Fitting a helical minibinder to a bacterial transcriptional regulator

This site on a transcriptional regulator from Pseudomonadota posed a problem of mixed chemistry. Prolines, aliphatic side chains and a tyrosine lay among arginines and acidic residues, spread over loops and helices. A binder had to cover the nonpolar patches without stranding the neighboring charges away from water.

The target sequence: MDLKTYLSEHSITQAAFAERLHVTQGAVSAWVGGRVPPIRVLQIEQATGGAVMRHELRPDLYPVESPAVAVA

The starting binder, 82 residues long: SKSKEEKLKAILEIIERDFRDEVAKIKAAMRAAAAAAGKGGGPPPAKKELATLIKELKQIQKDYPETVKDVLSTNEKALDAQ

Computed backbone of the complex, before any changes:
């Protein structure tokens, strides 16, 4: 699922998510409304327990083929 | 292999540009937070925001090499599987 949907479905505020990742709320706001920096992609995936995947955050940088190929 | 190299180079250029843009945004936010914290007893959130931004900058500089490696490795494996 995308990050905006994740936060809405789990009733997590942008401020609460920012505290979880040790970033500013402004950073989370920018991610929801725009483009996630590459350096944040794995951190966000981990913070959501894999509900928001790296290829969903940055499909231009991560192939849809899935992170499972990268683990092998 | 020319097509593979061109694709990996393009991905690297995107990562490098996005990294520079993020650093620039963080540095601009740090300057704004520092100005707010220093002027007329700026609100406590401005000092907390500055400390968070310093941590962010240090963390992204630390994480950048691994991010590049992960993205390029993932794309190289996907291209090799074609």
């Amino acid at each position: 699922m995308d990050l905006k949907t994740y936060l809405s479905e789990h009733s997590i505020t942008q401020a609460a998510f920012a505290e979880r990742l040790h970033v500013t709320q402004g950073a989370v706001s920018a991610w929801v409304g725009g483009r996630v920096p590459p350096i944040r992609v794995l951190q966000i995936e981990q913070a959501t327990g894999g509900a928001v995947m790296r290829h969903e955050l940055r499909p231009d940088l991560y192939p849809v083929e899935s992170p499972a190929v990268a683990v092998a | 292999s020319k097509s593979k190299e061109e694709k990996l180079k393009a991905i690297l250029e995107i990562i490098e540009r996005d990294f520079r843009d993020e650093v620039a945004k963080i540095k601009a936010a740090m300057r704004a937070a520092a100005a707010a914290a220093g002027k007329g007893g700026g609100p406590p959130p401005a000092k907390k925001e500055l400390a968070t931004l310093i941590k962010e900058l240090k963390q992204i500089q630390k994480d950048y090499p691994e991010t590049v490696k992960d993205v390029l490795s993932t794309n190289e494996k996907a291209l090799d599987a074609q």

All structures and effects on binding here came from computational prediction, and none was measured. Each design changed the template, meaning the best binder up to that point.

The first design made the change D70H in the binder's second helix. D70 had packed against target L42 and Y62, hydrogen-bonded to Y62 and formed a salt bridge with R54. The modelled interaction got stronger, and this became the template. H70 gave up the salt bridge but kept the other contacts. A largely neutral ring probably suited this partly nonpolar spot better than a carboxylate, which is costly to strip of water.

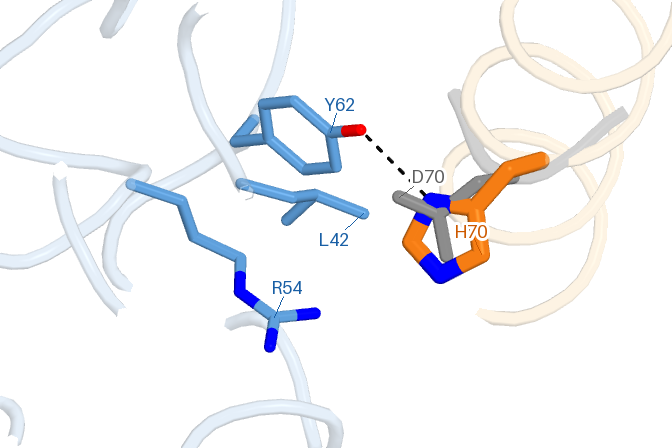
D70H beside target L42, R54 and Y62, with the old side chain gray, the new one orange and target residues blue. In every panel, a dashed line is a polar contact in that particular model; the discussion ignores those that don't recur across predictions.

L53W replaced a leucine on the same helix that rested against target T24. The result was a predicted loss. Tryptophan found no steady contact, suggesting that its broad, rigid ring could not settle where leucine had.

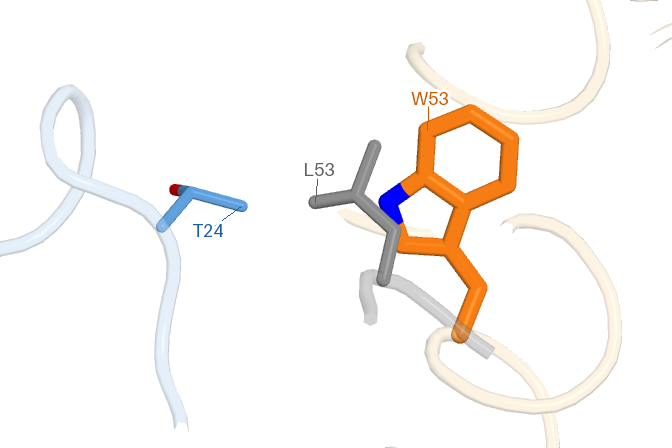
L53W beside target T24.

F19H+K55R changed a residue in each helix, neither in steady contact with the target. The pair was predicted to be severely damaging, and the binder could no longer be placed reliably. The contacts offered no explanation, though losing phenylalanine may have disturbed the binder's own packing.

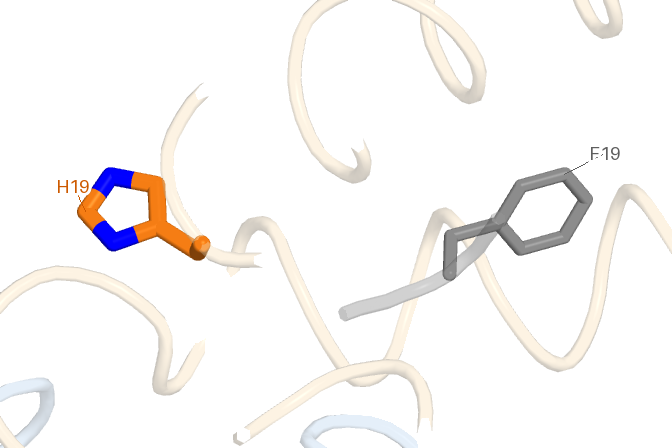
F19H overlaid on the template's pose, with no target residue close enough to draw.

In I15V+E56M, the original isoleucine lay against target P38, while the glutamate touched V23 and hydrogen-bonded to the backbone of T24. The modelled interaction got much weaker, with no dependable arrangement of the chains. The shorter valine may have covered P38 poorly, but the two effects could not be separated.

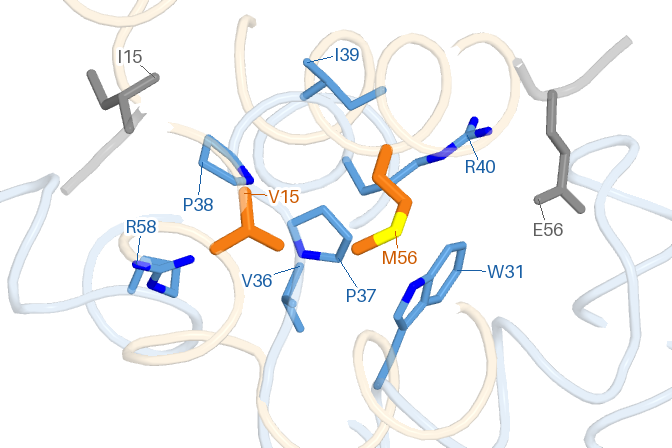
I15V+E56M overlaid on the template's pose, near target residues including P37, P38, I39 and R40.

L53K+E56Q altered the leucine on target T24 and the glutamate beside V23 and T24. A large predicted loss followed. Neither new residue held a steady contact, binder T52 left V23 and T24, and H70 exchanged its hydrogen bond to target Y62 for one to R54. Long polar side chains apparently failed to hold this loop.

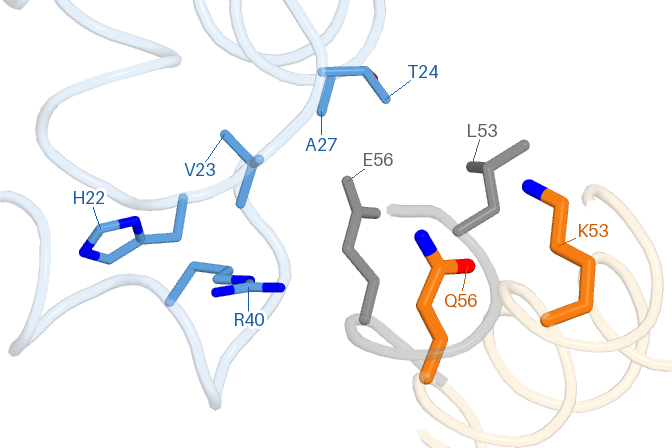
L53K+E56Q near target H22, V23, T24, A27 and R40.

I60M+V71I changed the residues covering target I39 and the L61 and Y62 pair, respectively. This was predicted to be tolerated, with no clear gain, so the template stayed. Both replacements kept the same partners, as might be expected of modest nonpolar swaps. Elsewhere, binder D21 and E56 gained salt bridges to target R35 and R40, while E56 lost its backbone hydrogen bond.

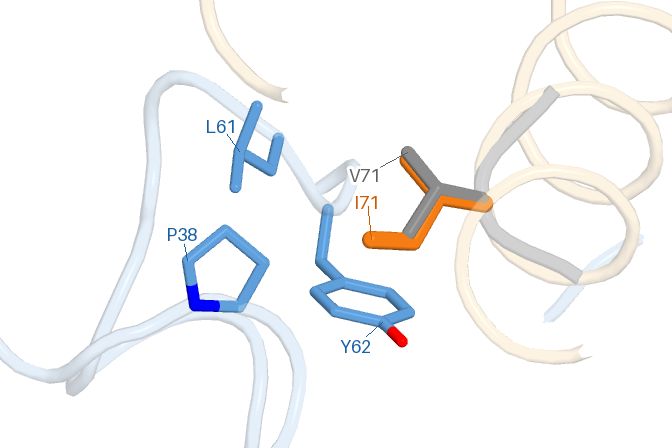
V71I beside target P38, L61 and Y62.

E56L+I60W replaced the glutamate at target V23 and T24 and the isoleucine on I39. The modelled interaction weakened sharply. W60 reached target P37 as well as I39, but L56 only grazed R40, and binder T52 and L53 lost their hold on the loop carrying T24. The bulky ring may have levered the helix away, although the leucine could also have contributed.

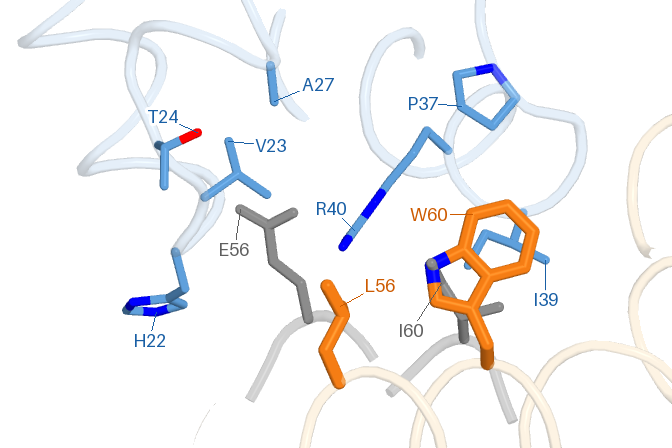
E56L+I60W near target V23, T24, P37, I39 and R40.

D18Y+E22R changed two acids on the first helix. D18 had touched target P38 and paired with R58, and E22 had rested on P37. The predicted loss was large, leaving the binder's position uncertain. Removing two negative charges and adding a positive one probably suited this arginine-rich region badly.

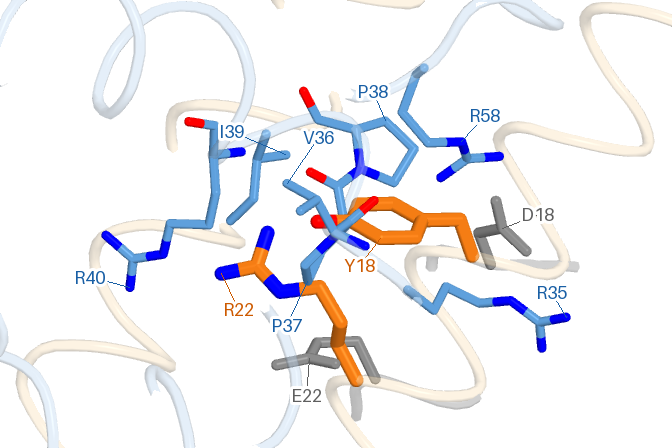
D18Y+E22R overlaid on the template's pose, near target R35, P37, P38, R40 and R58.

K55R+I60A changed a lysine with no steady target contact and the isoleucine on target I39. The combination was predicted to be advantageous and became the template. R55 brushed target H22, A60 only lightly met I39, and binder A78 regained a starting contact with target P63. A smaller residue at 60 may have let the helix seat better, but neither change was tested alone. The gain also cast suspicion on F19H in the earlier pairing with K55R.

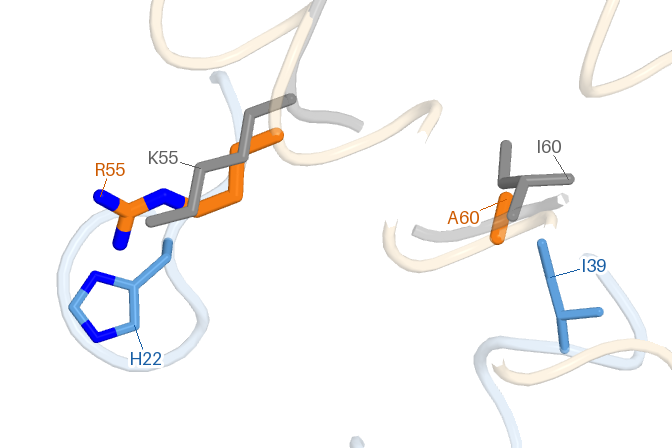
K55R+I60A beside target H22 and I39.

E56M+Q59V replaced the glutamate at target V23 and T24 and a glutamine that skimmed Q43. It brought a predicted gain and was carried forward. M56 packed against both V23 and T24 without the hydrogen bond, and V59 just reached target R40. Flexible, nonpolar methionine plausibly fitted the loop well, though valine might share the credit. Since E56M had fared badly alongside I15V, either that partner or the older template likely mattered.

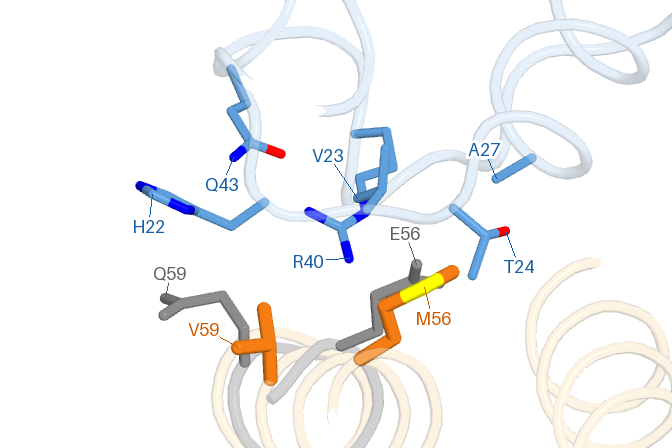
E56M+Q59V near target V23, T24, R40 and Q43.

I14W+H70M changed the isoleucine on target L61 and the histidine that touched L42 and hydrogen-bonded to Y62. The modelled interaction became far weaker, and no trustworthy complex emerged. Tryptophan may have crowded L61, and methionine could not have reproduced histidine's hydrogen bond. Either could have been responsible.

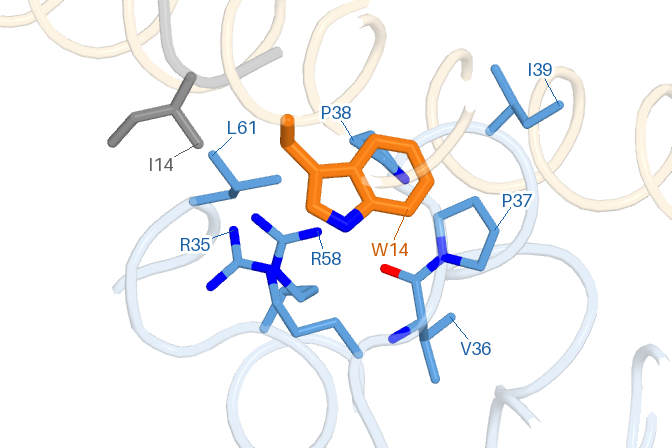
I14W overlaid on the template's pose, near target residues including P38, R58 and L61.

K48R changed a lysine that formed a salt bridge with target E19. The modelled interaction was essentially unchanged, and the template was kept. Arginine made no steady contact, so the bridge probably contributed little, as is common for ion pairs exposed to water.

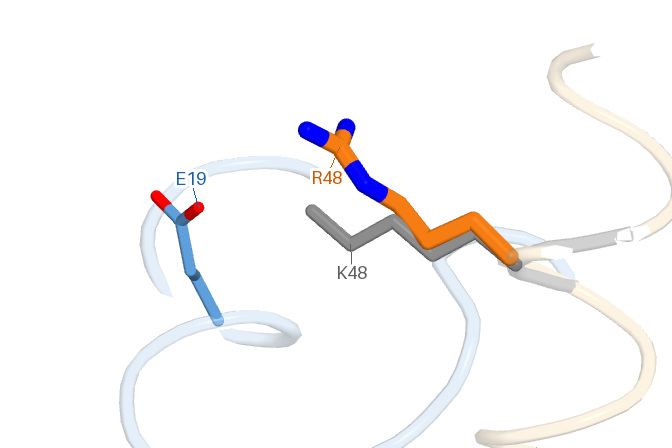
K48R beside target E19.

F19H+T52I combined a change at the noncontacting phenylalanine with one at the threonine on target V23 and T24. It was predicted to be highly damaging, and the binder's placement became unreliable. Both designs containing F19H had now behaved this way, hinting at a structural role for phenylalanine and leaving T52I hard to judge.

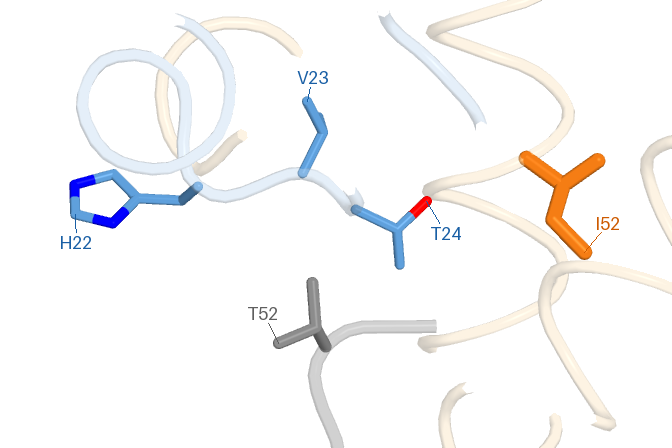
T52I overlaid on the template's pose, beside target H22, V23 and T24.

L53F+R55K changed the leucine on target T24 and the arginine, which by now packed against H22. The modelled interaction got weaker. F53 still met T24, but K55 made only glancing contact with H22. Arginine's flat end may have covered that ring better, or phenylalanine may have fitted less well than leucine.

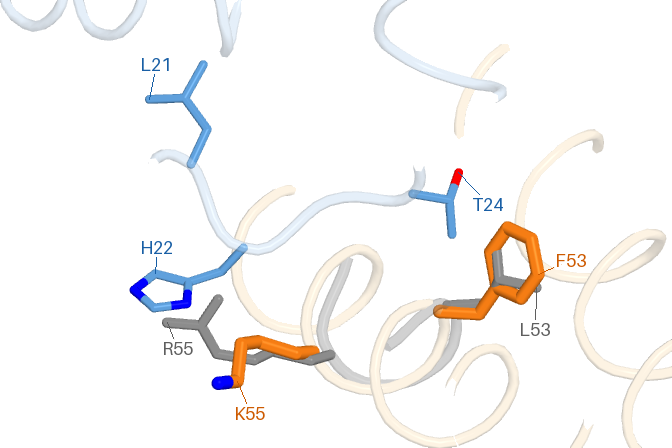
L53F+R55K beside target L21, H22 and T24.

E22D+D63K changed the glutamate on target P37 and an aspartate at the fringe of I39. A large predicted loss resulted, with no well-defined binding position. The shorter acid may have fallen short of P37, or the added lysine may have been repelled by the target's arginines.

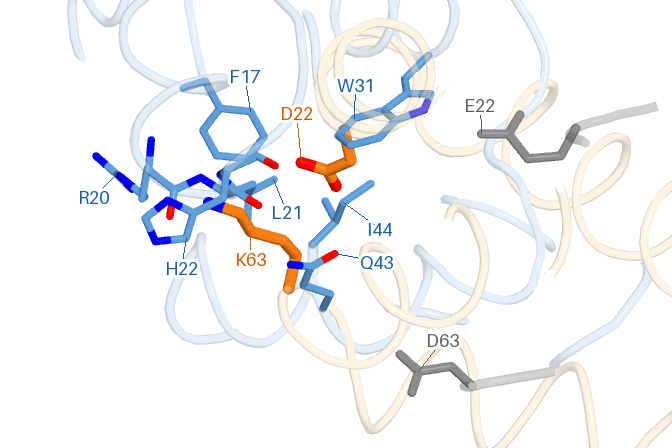
E22D+D63K overlaid on the template's pose, with target residues including R20, H22, W31 and Q43.

E22R alone reversed the charge of the glutamate on target P37. The modelled interaction was greatly weakened, and the chains had no reliable arrangement. This change was therefore enough for a loss like that of D18Y+E22R. Although E22 had shown no salt bridge, repulsion from nearby target arginines such as R40 was a plausible cause.

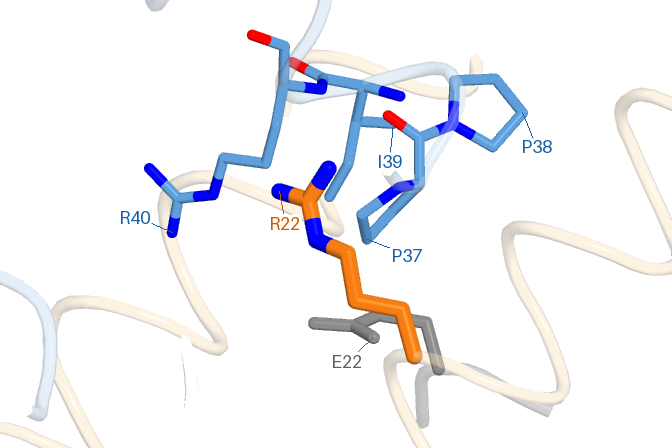
E22R overlaid on the template's pose, near target P37, P38, I39 and R40.

The best design overall carried K55R+E56M+Q59V+I60A+D70H. Its interface was confidently modelled, and its predicted interaction was much stronger than that of the starting binder.

Its sequence: SKSKEEKLKAILEIIERDFRDEVAKIKAAMRAAAAAAGKGGGPPPAKKELATLIRMLKVAQKDYPETVKHVLSTNEKALDAQ

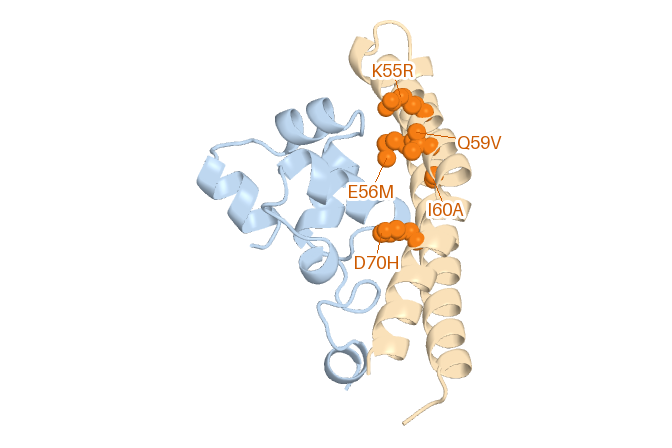
The final complex, with the target pale blue, the binder pale orange and side chains that differ from the start as orange spheres.

The predictions favored moderately sized nonpolar side chains over target P38, L61 and Y62, supplied by binder I14, I15 and V71. They favored histidine at 70, packing against target L42 and hydrogen-bonding to Y62, and acids on the first helix, with D18 pairing with target R35 and R58 and E22 resting on P37. Binder T67, T74 and N75 completed this surface at target I39, P63 and the L61 backbone, but were never varied.

At the target's H22 to T24 loop, the favored binder residues were T52, L53, R55 and M56, accompanied by V59 and a small A60, though much of that evidence came from paired changes. The salt bridge from K48 appeared dispensable. The clearest things to avoid were arginine at 22 and tryptophan at 53. Less certainly, the predictions also argued against tryptophan at 14 or 60, lysine at 53 paired with glutamine at 56, shortening I15, and replacing F19 with histidine.